Side-chain changes in a minibinder against a NifU domain protein

A tyrosine on one of the target's helices stood at the centre of this site, with leucines beside it and charged residues around the rim. The target was the NIF system FeS cluster assembly NifU N-terminal domain-containing protein from Enterocloster.

Target sequence: MNKEYITETALKGEYRGKPQTCMGTGACQDPSCRDVLTYYFSADRELITSISYTITETSCFPSKACAETAAALVRGRPVLEAYTIDSSAIATALGGLEPEYMHCAMMAELALKRAVLDYAGKRKEGQPVKAAPPM

Starting minibinder, 67 residues: SAARRIMAILEDIMENIFTASLATLRRKLKRAERLMKEAMASPSSEDRERLLSAAIEVEQALESKSQ

The predicted pose of the binder on its target:
């Protein structure tokens, strides 16, 4: 794995930060170290309009790099892509991950999927079934 | 079409939500997810919205079944 690229990606943090508003959130906690990754998600119908994350400050660079990379992969893409993203795609975009760090990519996958599910659940509740589309 | 094939899998999961094992239903969902990834560049935005809605319904039903 490319440690320099992973470190650079982790420190870049282009998508890191808690937004003022979002339409869905999803979190994953590492059971061993208690690190928490949370995604904040917004979309316009089926396209992602914003994505950002917060992650435990003391988390390792592979965890931060996976979180950043998953956000970059789905930014501006269909919401369905965020739902279907997997840890192998995240690892590949980083140039590969040692097996001991694959759980970092799996955490990003799960947190992102949870954010999509939260968004979809809120959209379903806020838009009565069979009502004319709000737009 | 790919969207029709994926919808059929999701509908089959819902038809069997009470009678099939959780393991069987999760394997079917994983197959549907793989097909969604393969077809991502093809479906219209409307098809993507339909697929996402159906997948969310399945996910919520499986969550309820696991409790």

The binder laid its second and third helices around that tyrosine, Tyr83. Every structure and binding outcome here was computed, not measured.

The first mutant, Leu52→Phe, changed a third-helix leucine that rested against target Val79, Leu80 and Tyr83. Predicted affinity fell sharply, and no reliable bound arrangement emerged. The rigid ring was probably too large for this hydrophobic patch, and the starting design remained the current lead.

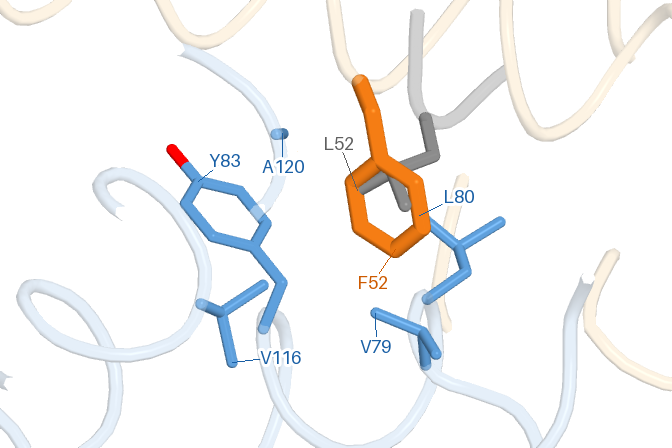
Leu52→Phe, with the old side chain gray, the new one orange, and target Val79, Leu80, Tyr83, Val116 and Ala120 blue. The close-ups each come from a single predicted structure, whose polar contacts are dashed; the text follows the consensus of the predictions, so the two can differ.

Lys37→Arg, in the second helix, replaced a lysine that touched target Thr84 and formed a salt bridge with Asp86. Predicted binding was improved, making this the current lead. Arginine kept both interactions and also lay against Asp86, while binder Met36 gained contact with target Leu80. The broad guanidinium group may fit the carboxylate better.

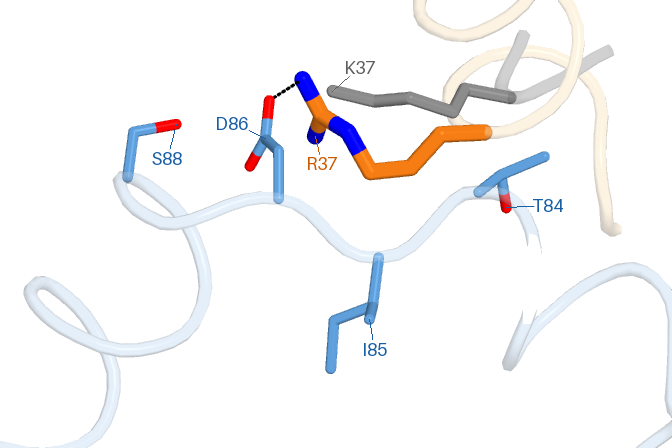
Lys37→Arg beside target Thr84, Ile85 and Asp86.

Met36→Trp altered the neighbouring methionine, which lay across target Leu80, Tyr83 and Thr84. This mutant was expected to be a much weaker binder and was dropped. It could not be placed with confidence, perhaps because an indole cannot bend to the surface as methionine does.

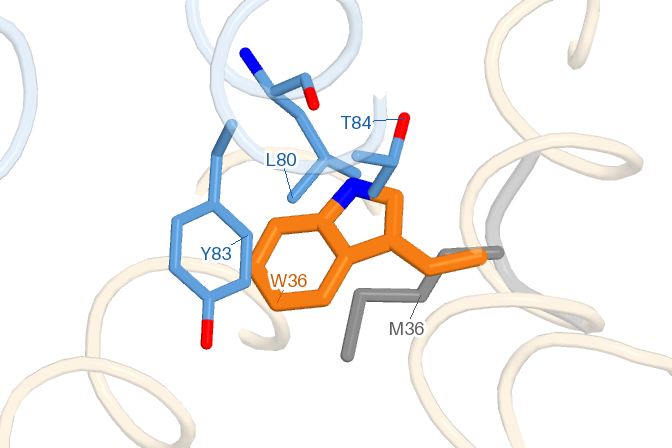
Met36→Trp, overlaid on the earlier design's pose, with target Leu80, Tyr83 and Thr84.

Met40→Leu changed a binder loop residue touching target Leu80 and Glu81. Predicted binding was essentially unchanged, and methionine stayed. Leucine only grazed Glu81, suggesting that these loop contacts contributed little.

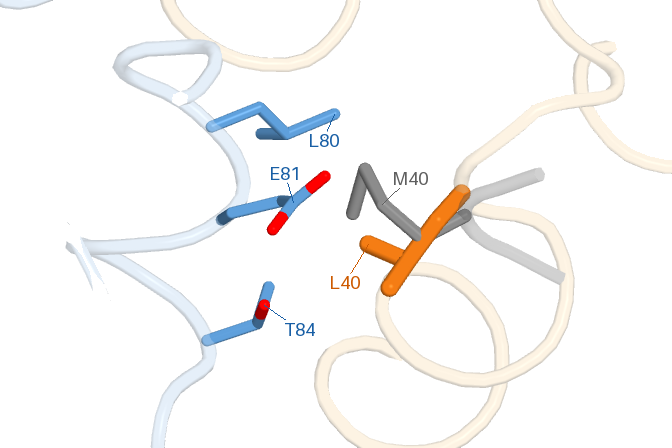
Met40→Leu near target Leu80, Glu81 and Thr84.

In the third helix, Ala55→Tyr replaced a methyl group sitting against target Tyr83. Predicted binding was far weaker, so alanine was kept. No convincing complex formed in the model, most likely because there was no room for a second ring.

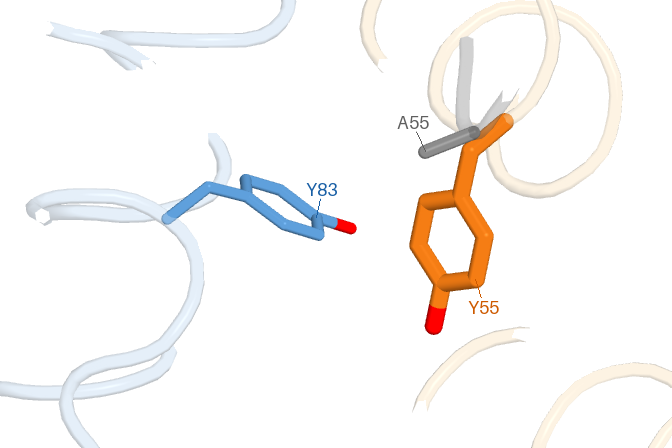
Ala55→Tyr facing target Tyr83.

Glu33→Pro removed a second-helix glutamate that leaned on target Tyr83, hydrogen-bonded to it and paired with Lys113. Predicted affinity fell steeply, and the change was discarded. The binding mode became uncertain; proline offers neither polar interaction and may also have distorted the helix.

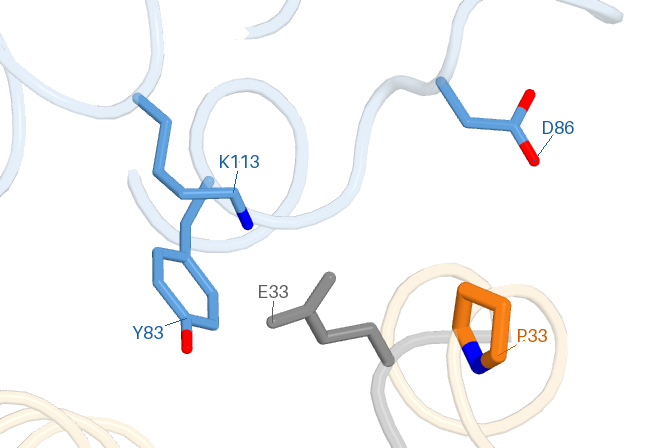
Glu33→Pro, overlaid on the earlier design's pose, with target Tyr83, Asp86 and Lys113.

Leu51→Met exchanged a third-helix residue whose only partner was target Leu80. Predicted binding stayed about the same, and leucine was retained. Methionine made the same contact, so either hydrophobic chain seemed adequate.

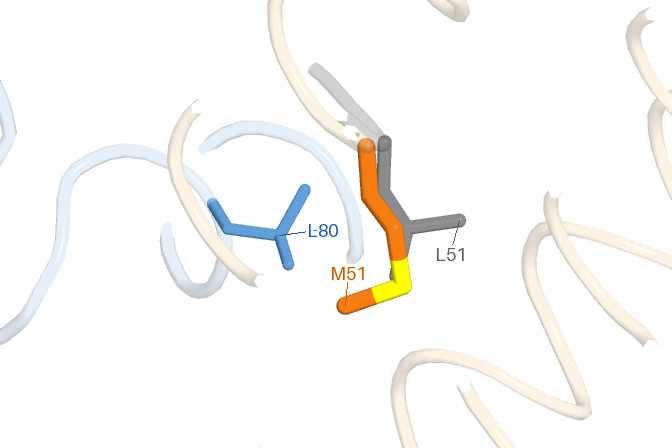
Leu51→Met next to target Leu80.

Glu33→Arg reversed the charge of the glutamate that engaged target Tyr83 and Lys113. Predicted affinity rose greatly, and this became the current lead. Arginine still lay against Tyr83, but now hydrogen-bonded to the target backbone at Tyr83 and Ile85 and formed a salt bridge with Glu109. Target Lys113 found a new partner in binder Glu59 and was no longer close to binder Lys30. These gains apparently outweighed having arginine's positive charge near Lys113.

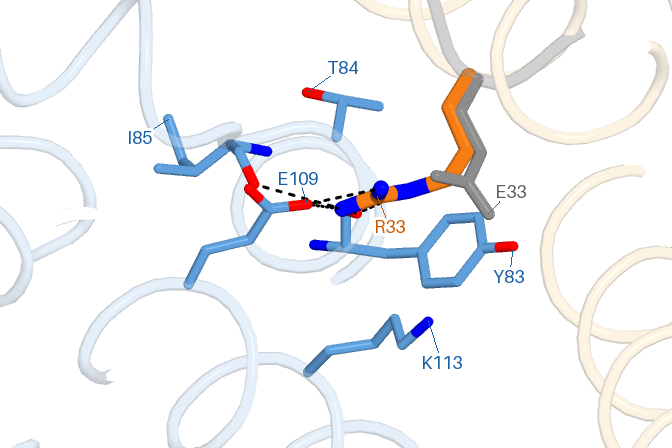
Glu33→Arg among target Tyr83, Ile85, Glu109 and Lys113.

Glu59→Asn shortened and neutralised the third-helix glutamate that hydrogen-bonded to target Tyr83, paired with Lys113 and lay against both, as well as Leu117. Predicted binding was reduced, so glutamate stayed. Asparagine held only the hydrogen bond and the Leu117 contact, implying that charge and reach mattered.

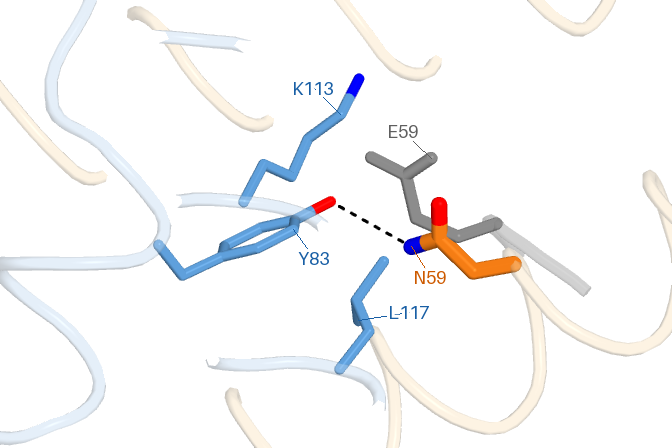
Glu59→Asn with target Tyr83, Lys113 and Leu117.

Arg50→Ser changed a third-helix residue with no persistent target contact. The mutant was expected to be a weaker binder and was set aside. Serine made no lasting contact either, although binder Glu49 lost touch with target Glu46. The contacts did not clearly explain the result; serine's low helix propensity might have contributed.

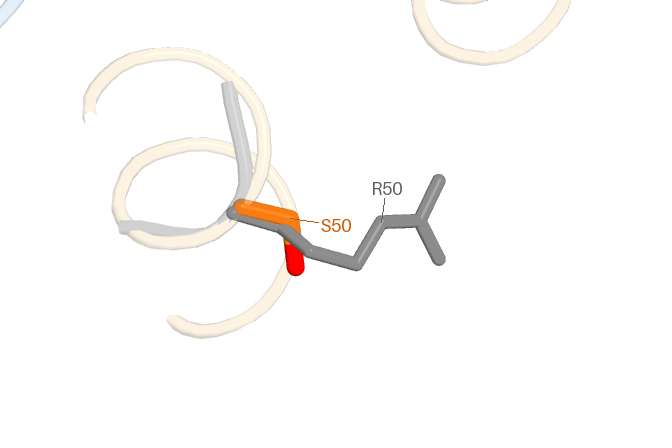
Arg50→Ser, with no target residue close enough to draw.

Glu57→Asp shortened another third-helix residue that lacked a regular partner on the target. Predicted binding was stronger, and the change joined the current lead. Aspartate formed a salt bridge with target Lys124, which also gained a hydrogen bond from binder Ser53 and contact with binder Ile56. Binder Leu52 reached target Ala120 too. The shorter acid probably held the lysine where its neighbours could engage it.

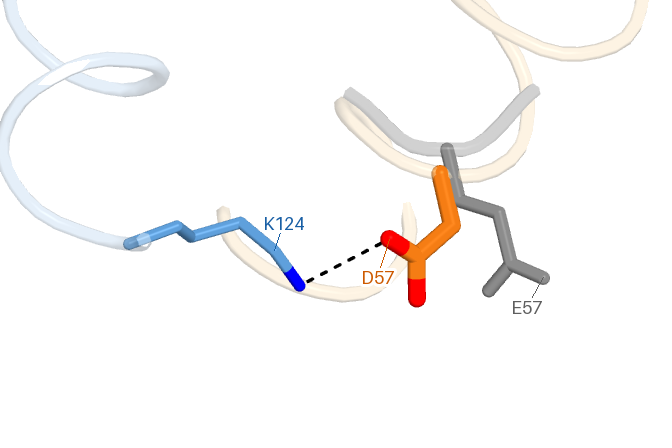
Glu57→Asp beside target Lys124.

Arg33→Glu restored the starting residue in place of the arginine bound to the target's backbone and Glu109. Predicted affinity fell a long way, and arginine was kept. Glutamate recovered its interactions with target Tyr83 and Lys113, but binder Glu59 lost its bridge to that lysine, as though the two acids competed for it.

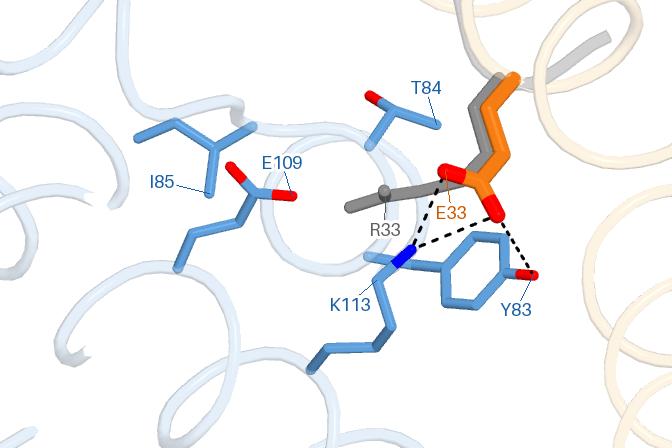
Arg33→Glu among target Tyr83, Ile85, Glu109 and Lys113.

Arg33→Val put a short, branched residue where arginine had reached target Tyr83, Ile85 and Glu109. Predicted binding was greatly reduced, leaving the current lead in place. Valine touched target Tyr83 and Thr84, but nonpolar contact evidently could not replace the hydrogen bonds and salt bridge.

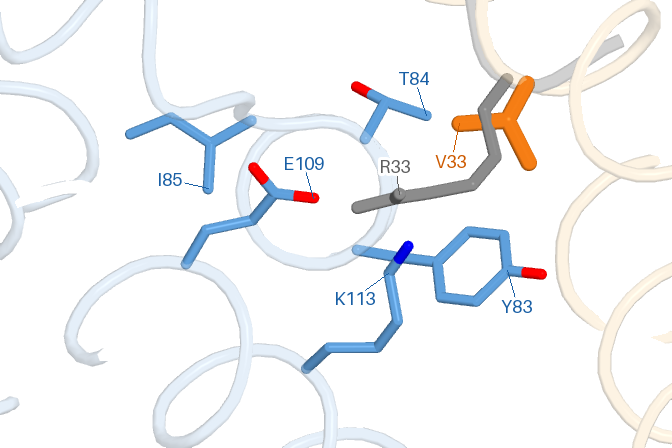
Arg33→Val with target Tyr83, Thr84, Ile85 and Glu109.

Ser53→Tyr replaced the third-helix serine hydrogen-bonded to target Lys124. Predicted affinity held roughly level, and serine remained. The ring lay against target Arg123 and Lys124, while the hydrogen bond disappeared, binder Leu52 left target Tyr83 and binder Ile56 left Lys124. Gains and losses may have cancelled.

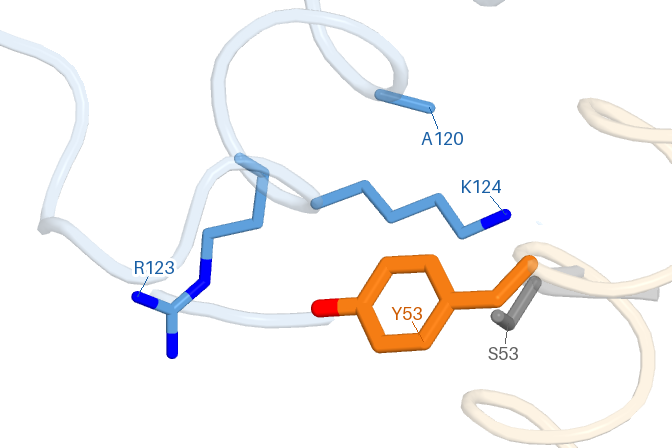
Ser53→Tyr near target Ala120, Arg123 and Lys124.

Arg33→Tyr substituted an aromatic ring for the arginine linking target Tyr83, Ile85 and Glu109. Predicted binding was much weaker, and the mutant went no further. With no dependable placement to inspect, I could only infer that a stiff, neutral phenol was a poor substitute for a flexible cation.

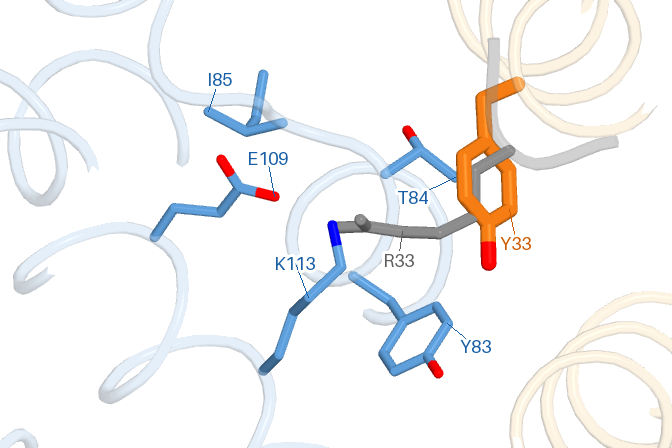
Arg33→Tyr among target Tyr83, Ile85, Glu109 and Lys113.

Ile56→Tyr enlarged a third-helix residue touching target Ala120 and Lys124. Predicted affinity rose, and this mutant took over as the current lead. Tyrosine kept both partners and added target Leu117 and Gly121, while binder Leu52 traded target Tyr83 for Tyr119. The small alanine and glycine probably left a shallow shelf on the target helix that suited a flat ring.

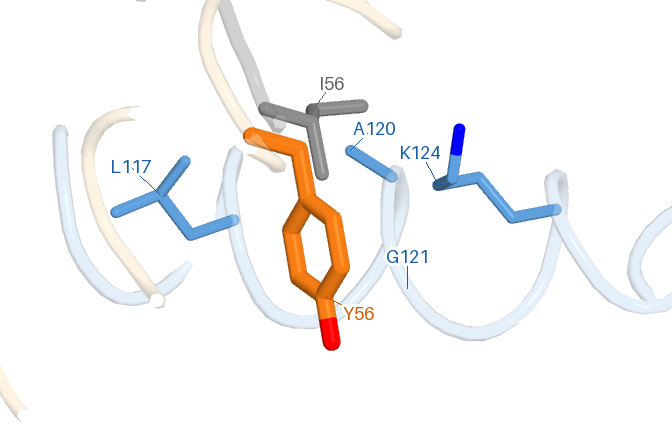
Ile56→Tyr with target Leu117, Ala120, Gly121 and Lys124.

Arg33→Pro exchanged the arginine that bonded to the target backbone and Glu109. Predicted binding was far weaker, so arginine stayed. Proline touched only target Thr84, and binder Glu59 fitted less closely against target Lys113. Loss of the polar network was the likely cause, possibly compounded by helix strain.

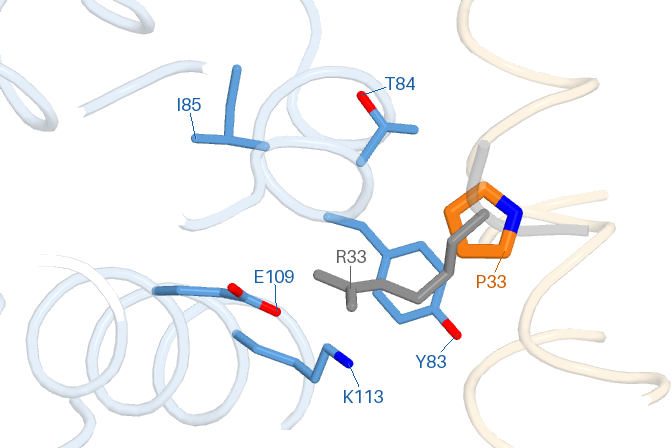
Arg33→Pro with target Tyr83, Thr84, Ile85 and Glu109.

Glu49→Asn neutralised a residue early in the third helix that touched target Glu46 and by now paired with Arg123. Predicted binding was effectively unchanged, and the change was not adopted. Asparagine merely brushed Glu46, and binder Ser45 lost its contact there, so this peripheral salt bridge seemed dispensable.

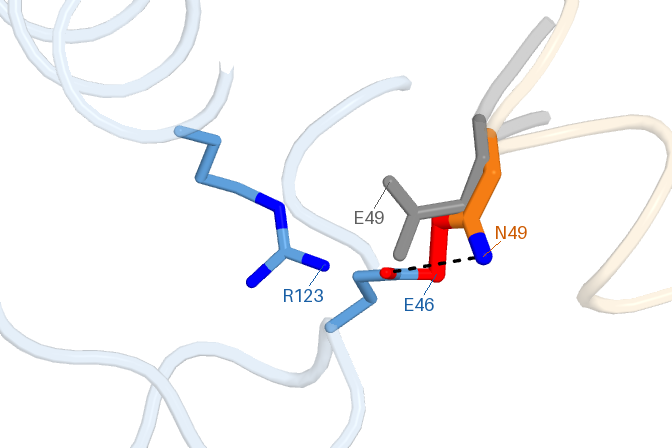
Glu49→Asn near target Glu46 and Arg123.

Glu59→Val made a nonpolar residue of the glutamate engaging target Tyr83, Lys113 and Leu117. The result was expected to be a much weaker binder and was not kept. Valine reached only Leu117, and several contacts elsewhere loosened. Unlike asparagine, it gave up the Tyr83 hydrogen bond as well as the salt bridge, which may explain the larger penalty.

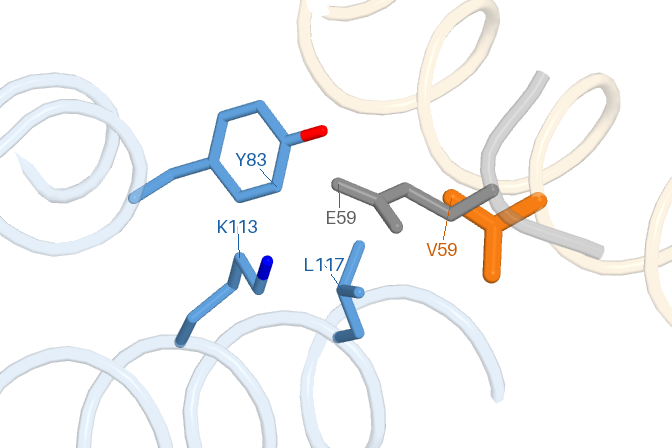
Glu59→Val with target Tyr83, Lys113 and Leu117.

The best design overall carried Lys37→Arg, Glu33→Arg, Glu57→Asp and Ile56→Tyr. Its interface was modelled with confidence, and its predicted binding was far stronger than that of the start.

Final sequence: SAARRIMAILEDIMENIFTASLATLRRKLKRARRLMREAMASPSSEDRERLLSAAYDVEQALESKSQ

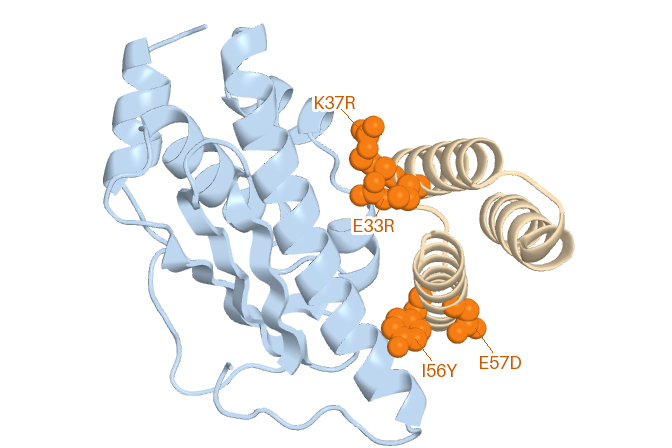
The whole final complex, with the target pale blue, the binder pale orange and the side chains that differ from the start as orange spheres.

The predictions favoured a binder that surrounded target Tyr83 with close packing and long polar side chains. Binder position 33 did best with arginine, reaching the target backbone and Glu109, and position 59 with glutamate, linking target Tyr83 and Lys113. Binder Arg37 and Asp57 supplied complementary charges for target Asp86 and Lys124, while binder Tyr56 covered the target helix around Ala120 and Gly121. Between them, binder Met36, Leu52 and Ala55 formed a hydrophobic centre where small or aliphatic side chains were preferred.

Binder positions 40, 49, 51 and 53 each tolerated the one alternative tried. The predictions argued against bulky aromatics at 36, 52 and 55, against giving up Arg33 or Glu59, and against serine at 50, even though that position had no lasting contact with the target.